Shaping a nanobody against ribosomal protein bS20

A phenylalanine sits among lysines and arginines on a helical face of the target, small ribosomal subunit protein bS20 from Oribacterium. It offers a binder a flat, nonpolar ring in largely positive surroundings.

The target sequence is: MEERVLIMANIKSAKKRIQVAAQRNERNKAIRSEVKTYMKKVFTAVEAGDKATAETMLVKAQKKIAMARSKGIYKANNASRKISQIYTAVNKMQ

The starting nanobody is: QVQLQESGGGLVQPGGSLRLSCAASGFTFSKAGMSWVRQAPGEGREWVSGITAIGGFTDYADSVKGRFTIARDNVKNTLYLLMDSLKSDDTAVYYCAKDKGELIGEIESDYDSWGQGTQVTVSS

Here is the predicted structure of the unmutated complex.
Amino acid sequence: MEERVLIMANIKSAKKRIQVAAQRNERNKAIRSEVKTYMKKVFTAVEAGDKATAETMLVKAQKKIAMARSKGIYKANNASRKISQIYTAVNKMQ
Amino acid sequence: QVQLQESGGGLVQPGGSLRLSCAASGFTFSKAGMSWVRQAPGEGREWVSGITAIGGFTDYADSVKGRFTIARDNVKNTLYLLMDSLKSDDTAVYYCAKDKGELIGEIESDYDSWGQGTQVTVSS
Repeated sequence: MEERVLIMANIKSAKKRIQVAAQRNERNKAIRSEVKTYMKKVFTAVEAGDKATAETMLVKAQKKIAMARSKGIYKANNASRKISQIYTAVNKMQ
Repeated sequence: QVQLQESGGGLVQPGGSLRLSCAASGFTFSKAGMSWVRQAPGEGREWVSGITAIGGFTDYADSVKGRFTIARDNVKNTLYLLMDSLKSDDTAVYYCAKDKGELIGEIESDYDSWGQGTQVTVSS
């Protein structure tokens, strides 16, 4: 009798954990995708020689990377590497 | 079909040099970000270096910075890793990995294709 109740409670708890994990995964995918979008905009502007656009997109990309780090999507070292990469790219423009 | 074939591995003494190559086919090489990832015995995979498709920007893990150089030849569809000042800690299977996009991937889900790997052994 009580075993049946415990089994049903375990199934319900496992189902909720699966749902919460899926929602978090989708949000994390969206945040990662946005970071990649702004980083691509930085590199594209650098390649095109458009310094004004590159500097504007650099600020936006840095903010998105910092936000992703604060949400635990990127580890500190990963976020620092991404920021350094886009800064180096923009700073090498003339 | 995407194919990545590494070569150039081998046995070297500490302080030695090797050049790894990764021949690529089955996709537009010049539009893909590319990375080198290594796996030492009993360890997880460790990202080593990457190069973007856009502008050819490079990045390196701290453990190899200043010693390794990544390059790509978009005419020959080949990715390179020049390894200098090799240490025993560099002993690993080195894999060529293709990014899903044009940037440098840092986690395994960023890659959609892998080579079979080439063994690098550094021993005294």

All structures and effects of mutations described here are computed predictions, not measurements. Numbering runs sequentially along each chain and follows no antibody scheme.

The binder's CDR2 loop meets that ring, target Phe43, with Ile54 and Phe57, and its CDR3 loop adds Leu103. Around them, the binder's Asp59, Glu102, Glu106 and Asp110 pair with basic target side chains. Each variant is built on the best design so far, initially this one, and compared with it.

The first variant carries I54Y, at an isoleucine that lies against target Lys40, Phe43 and Glu47. Predicted binding is reduced. The variant has no reliable modelled position on the target, so one can only infer that tyrosine's ring fits this space poorly.

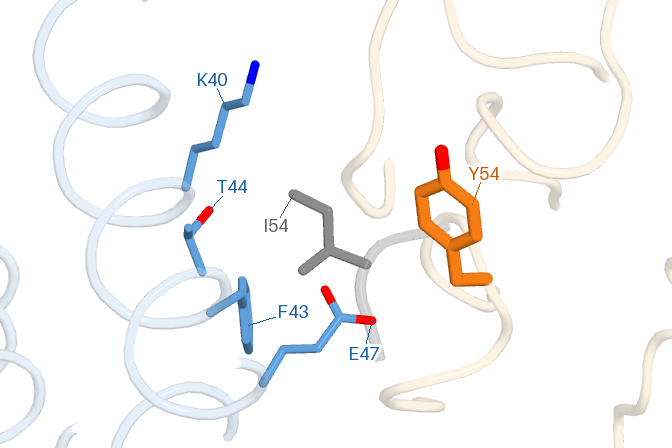
I54Y laid onto the earlier pose, with the old side chain gray, the new one orange, and target Lys40, Phe43, Thr44 and Glu47 blue. Each close-up shows one of several predicted models, with close polar atoms joined by dashes; the discussion ignores those that don't recur across predictions.

I54R/I107T puts arginine at the same position and replaces binder Ile107, which rests on target Arg32, with threonine. The pair ranks lower, and its placement is uncertain. A positive charge near target Lys40 may be unwelcome, although either mutation could be responsible.

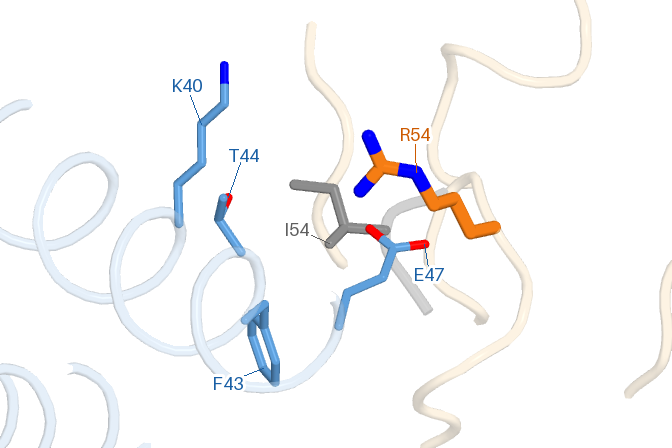
I54R on the earlier pose, beside target Lys40, Phe43 and Glu47.

I54P exchanges that same CDR2 isoleucine beside target Phe43 for proline. Predicted affinity falls, with no dependable complex to inspect. Proline has less reach and restricts the backbone, so it might lose the contact or bend the loop.

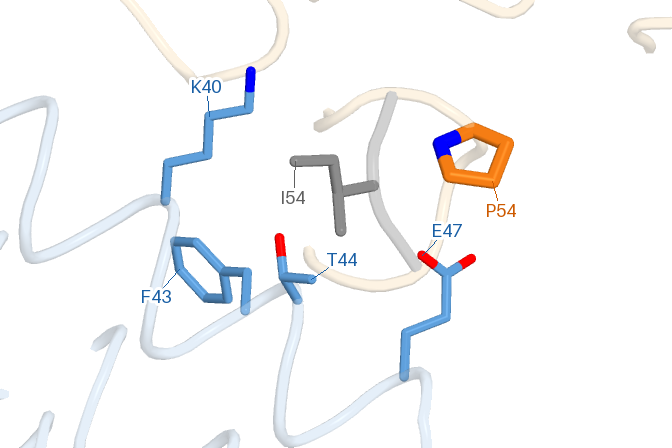
I54P on the earlier pose, with target Lys40, Phe43 and Glu47.

G55R/L103H changes a glycine whose backbone hydrogen bonds to target Glu47 and a leucine that leans on target Lys36 and Phe43. The combination is expected to hurt. Its contacts are unresolved, but histidine may be too polar a partner for the ring, and the loop may miss glycine's flexibility.

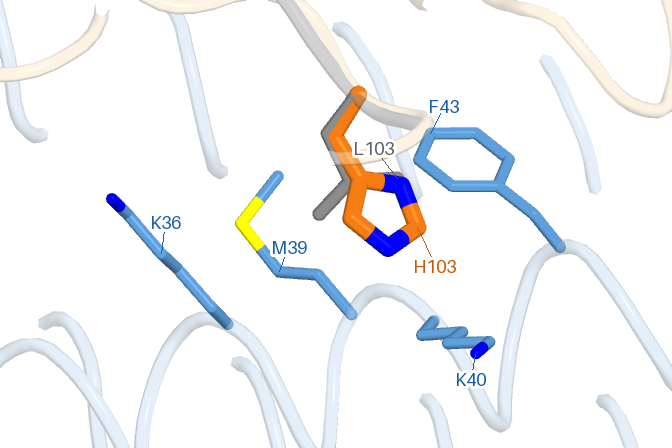
L103H on the earlier pose, among target Lys36, Met39, Lys40 and Phe43.

F57Y/E102Q/E106F involves both loops. Binder Phe57 touches target Phe43 and Ala89, Glu102 forms a salt bridge with target Lys40, and Glu106 pairs with target Lys82 while hydrogen bonding to Asn78. The variant ranks lower and cannot be placed with confidence. Removing two negative charges opposite a basic surface is a plausible cause, though no mutation is isolated.

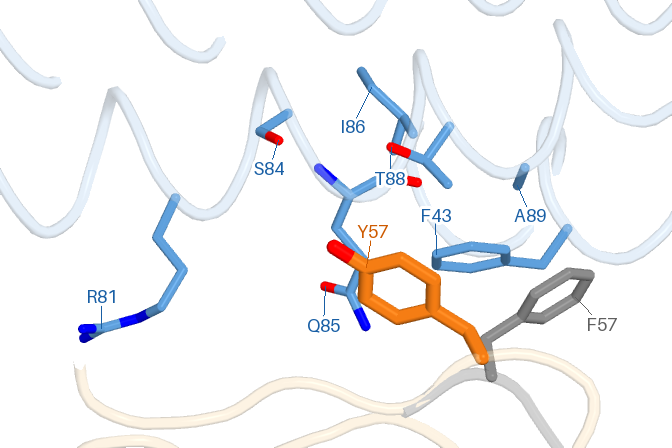
F57Y on the earlier pose, near target Phe43, Gln85, Thr88 and Ala89.

D59W substitutes tryptophan for the aspartate that lies along target Arg81 and pairs with its charge. Predicted binding is reduced, and the modelled arrangement is unreliable. Tryptophan can stack on arginine, but a small acid seems to suit this spot better.

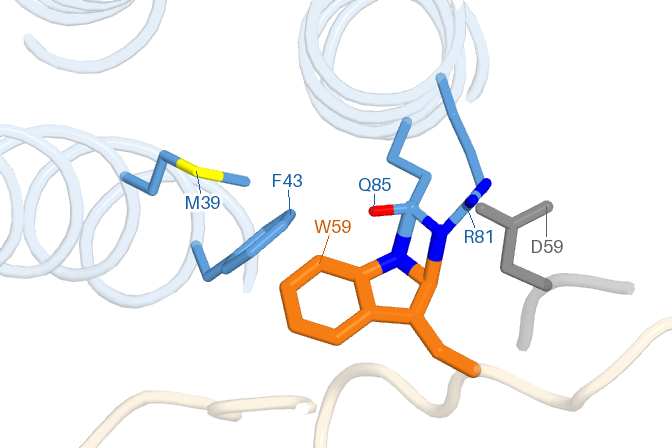
D59W with target Met39, Phe43, Arg81 and Gln85.

In D110Y, the residue replaced is a CDR3 aspartate that forms salt bridges with target Arg32 and Lys36. Predicted affinity falls. No trustworthy structure emerges, but a neutral tyrosine cannot make those charge pairs, which probably contributes.

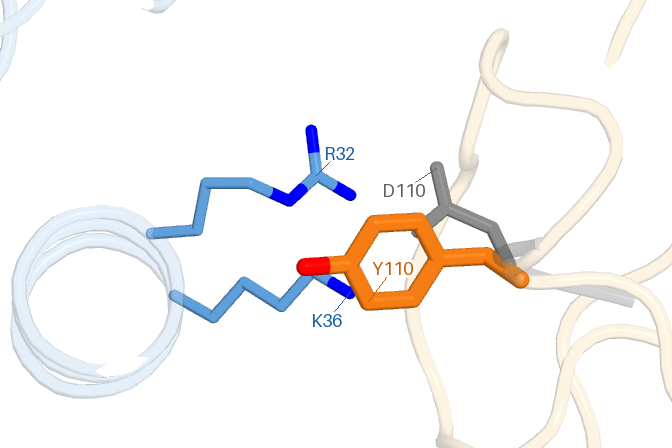
D110Y on the earlier pose, facing target Arg32 and Lys36.

E102Y trades the glutamate paired with target Lys40 for an aromatic side chain. This variant ranks lower, with its contacts in doubt. Either the missing charge or the added bulk could account for the result.

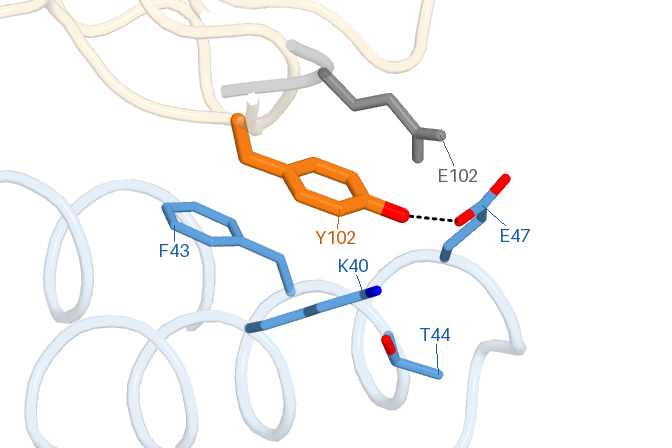
E102Y with target Lys40, Phe43, Thr44 and Glu47.

E102L offers target Lys40 an aliphatic neighbour in place of the same salt bridge. The mutation is expected to hurt, and it yields no clear binding geometry. Leucine apparently supplies nothing that makes up for the glutamate. The starting nanobody remains the best design so far.

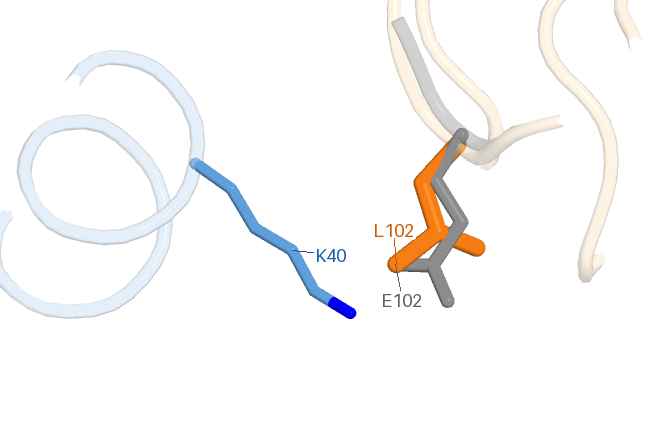
E102L on the earlier pose, next to target Lys40.

T52Q lengthens a CDR2 threonine that has no consistent contact with the target. Predicted binding is improved, and the mutation is carried forward. Gln52 now lies against target Phe43. Elsewhere, binder Asp59 gains a hydrogen bond to target Gln85, while binder Asp110 loses its salt bridge to target Arg32. The longer side chain probably helps by reaching a ring that threonine could not.

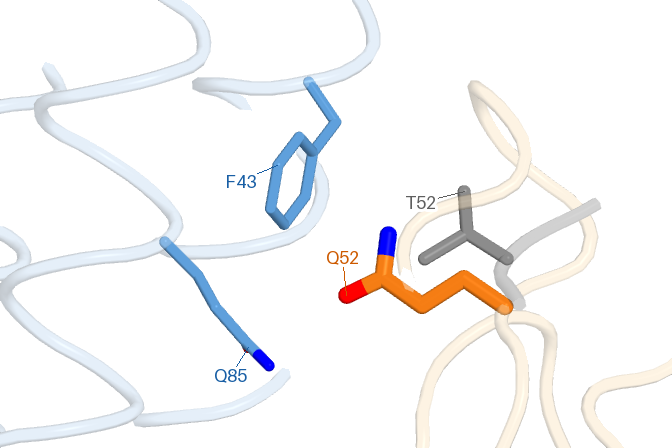
T52Q with target Phe43 and Gln85.

E102Q/E106W/D110Y neutralizes the CDR3 acids that pair with target Lys40, Lys82 and Lys36, respectively. Predicted affinity falls sharply, leaving no credible model of the complex. The individual effects cannot be separated, but the loop likely depends on some negative charge and may also lack room for two large rings.

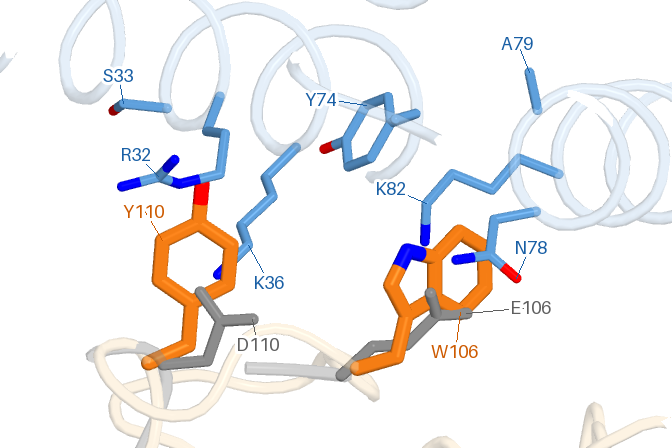
E106W and D110Y on the earlier pose, with target Arg32, Lys36, Asn78 and Lys82.

F57S/S109L shrinks the phenylalanine resting on target Phe43 and Ala89 and enlarges a serine that only grazes target Arg32. The variant ranks far lower, and its placement is unresolved. Serine at 57 may give up useful nonpolar contact, or leucine at 109 may disturb CDR3.

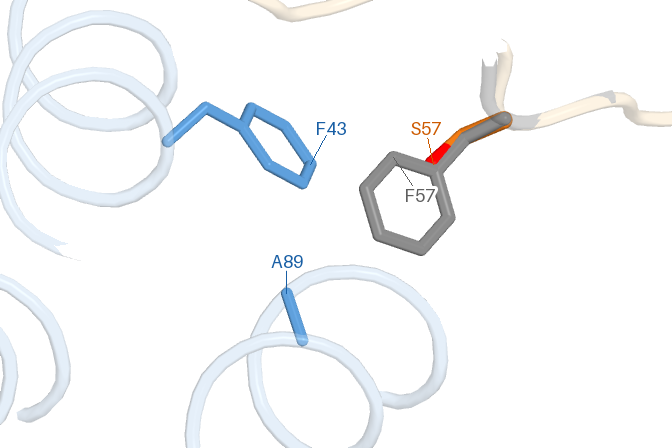
F57S on the earlier pose, opposite target Phe43 and Ala89.

I104T alters a CDR3 isoleucine in marginal contact with target Lys82 and Gln85. Predicted binding is essentially unchanged, and the mutation is not kept. Thr104 still brushes target Lys82, binder Glu106 gains a salt bridge to target Arg81, and binder Asp59 loses its hydrogen bond to target Gln85. These shifts may cancel, and the side chain at 104 seems to contribute little itself.

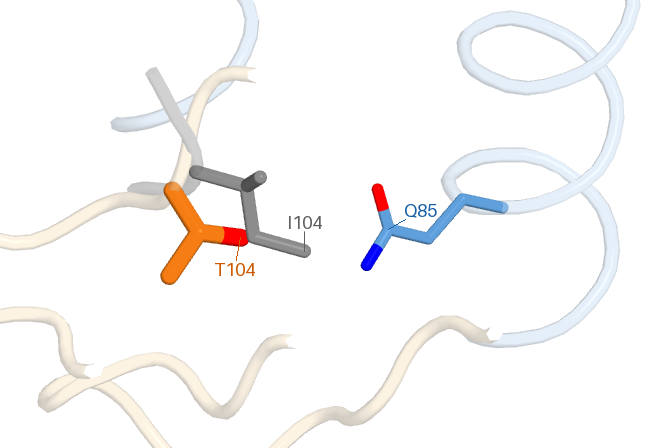
I104T beside target Gln85.

Q52M/E102P replaces the glutamine on target Phe43 with methionine and the glutamate paired with target Lys40 with proline. Predicted affinity rises substantially, making this the best design so far. Met52 stays on the ring, and Pro102 rests against Lys40. Binder Glu106 gains a salt bridge to target Arg81, while binder Ile54 no longer presses on target Lys40.

Proline may steady CDR3 while meeting the lysine's hydrocarbon stem. Tyrosine and leucine could not restrain the backbone in this way, which would fit their poorer showing at 102. The two mutations arrive together, however, so neither can take the credit alone.

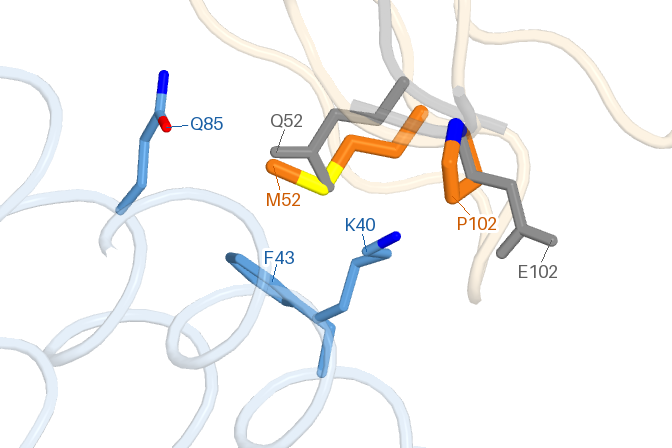
Q52M and E102P with target Lys40, Phe43 and Gln85.

M52Q/F57V/I107E returns glutamine to the position on target Phe43, trims a phenylalanine now touching target Phe43, Gln85 and Thr88, and puts an acid where isoleucine skims target Arg32 and Asn78. The variant ranks higher, and all three mutations are kept. Gln52 holds the Phe43 contact, Val57 sits against target Gln85, and Glu107 lightly touches target Arg32, Ile73, Tyr74 and Asn78. Binder Glu106 also settles against Asn78.

These contacts do not clearly explain the gain, though extra negative charge may suit the basic surface even without a new salt bridge. Methionine at 52 is evidently dispensable in this combination.

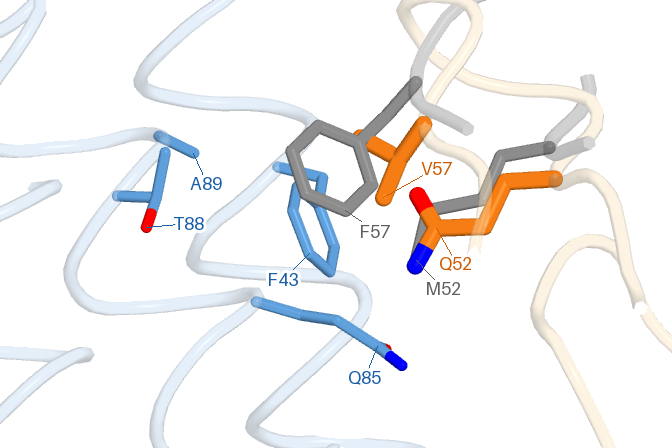
F57V and M52Q with target Phe43, Gln85, Thr88 and Ala89.

I54D/L103K/E107D places charges at binder Ile54, which touches target Phe43, and at Leu103, which lies across target Lys36, Lys40 and Phe43. It also shortens the binder's loosely engaged Glu107. Predicted binding is greatly reduced, and the new contacts cannot be assigned. Charged groups are probably poor company for the ring, and a lysine at 103 would face the target's own lysines.

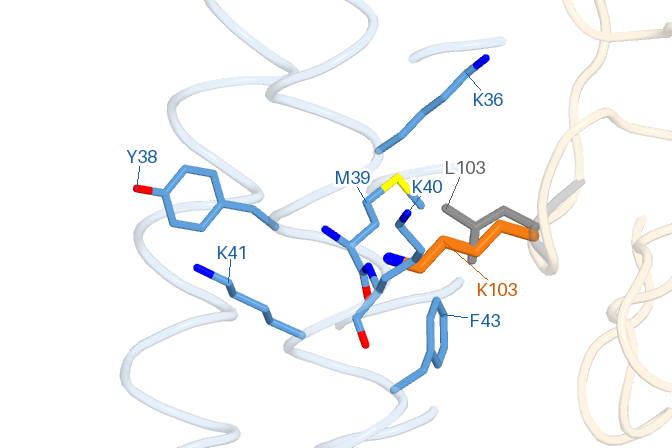
L103K on the earlier pose, among target Lys36, Met39, Lys40 and Phe43.

Q52I/I54Y changes two CDR2 residues that both rest on target Phe43. It ranks far lower, without a dependable structure. Tyrosine at 54 was already unfavorable alone, and isoleucine at 52, branched near the backbone like the original threonine, may add to the cost.

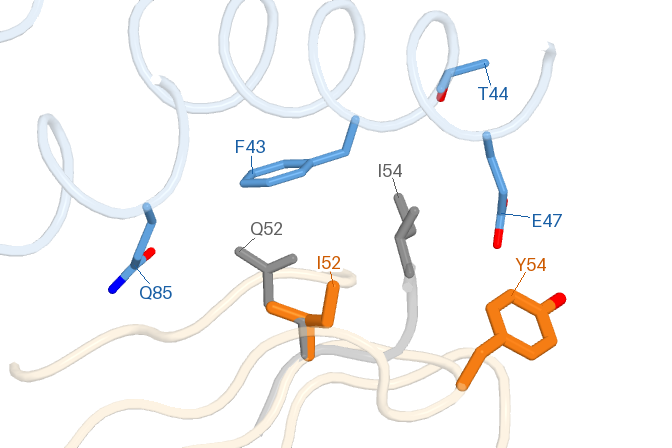
I54Y and Q52I on the earlier pose, with target Phe43, Thr44, Glu47 and Gln85.

Q52Y sets an aromatic ring where glutamine meets target Phe43. Predicted affinity falls. Tyr52 nevertheless keeps that contact and hydrogen bonds to target Gln85. Binder Val57 reaches Phe43, and binder Asp59 and Asp99 gain salt bridges to target Arg81 and Lys36, respectively. In exchange, the binder's framework Trp47 loses its contact with Arg81, and its Glu106 loses both the Arg81 salt bridge and the packing against target Asn78. The larger ring appears to rearrange the interface at a net cost.

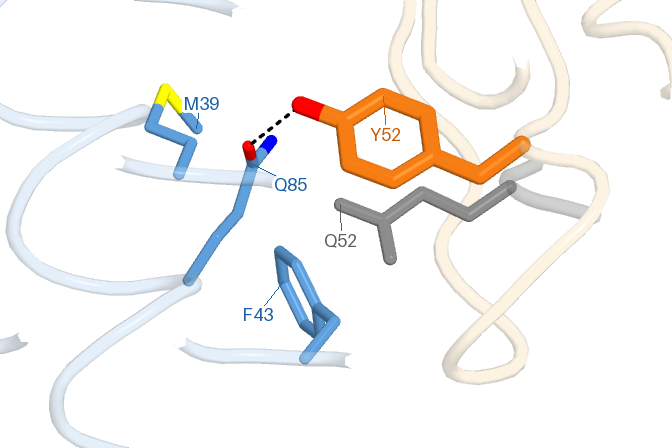
Q52Y with target Met39, Phe43 and Gln85.

I54V/G55Y shortens the isoleucine on target Phe43 and adds a ring at a glycine now only just in contact with target Glu47. The pair is expected to hurt considerably. Val54 scarcely reaches Phe43, whereas Tyr55 lies against target Phe43, Val46 and Glu47 and hydrogen bonds to the Glu47 backbone. These additions apparently fail to offset looser packing at 54 or the loss of glycine's backbone freedom.

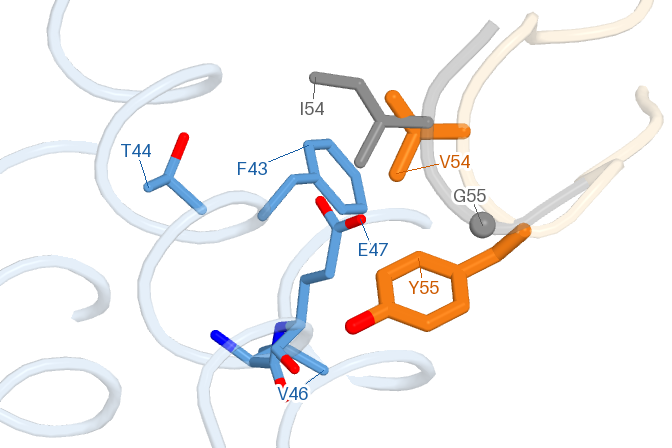
G55Y and I54V with target Phe43, Thr44, Val46 and Glu47.

The best design overall is the one produced by M52Q/F57V/I107E. It differs from the start by T52Q/F57V/E102P/I107E, ranks far higher, and has a confidently predicted interface.

Its sequence is: QVQLQESGGGLVQPGGSLRLSCAASGFTFSKAGMSWVRQAPGEGREWVSGIQAIGGVTDYADSVKGRFTIARDNVKNTLYLLMDSLKSDDTAVYYCAKDKGPLIGEEESDYDSWGQGTQVTVSS

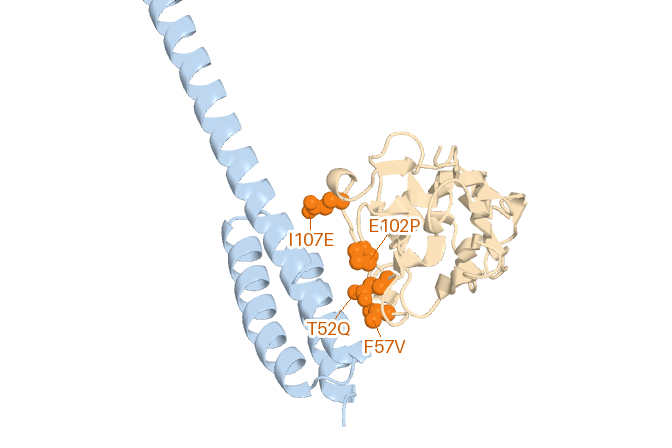
The whole final complex, with the target pale blue, the binder pale orange and the side chains that differ from the start as orange spheres.

The predictions favor a binder that surrounds target Phe43 with uncharged side chains of moderate size: glutamine at 52, isoleucine at 54 and leucine at 103. They also favor acids facing the nearby basic residues. Binder Asp59 lies along target Arg81 and hydrogen bonds to Gln85, Glu106 pairs with target Arg81, and Asp110 pairs with target Lys36, while framework Trp47 adds contact with Arg81. Proline at 102 against target Lys40, valine at 57 against target Gln85 and glutamate at 107 complete the preferred set, though each is supported only in combination with other mutations.

The predictions disfavor tyrosine at 52, 54 or 102, proline at 54, leucine at 102, and aromatic replacements for the acids at 59 and 110. Combinations that put charge at 54 or 103, add bulk at Gly55 or strip several acids from CDR3 also rank lower. On this target, a close fit around the phenylalanine and complementary charge beside it appear to matter more than simply adding contacts.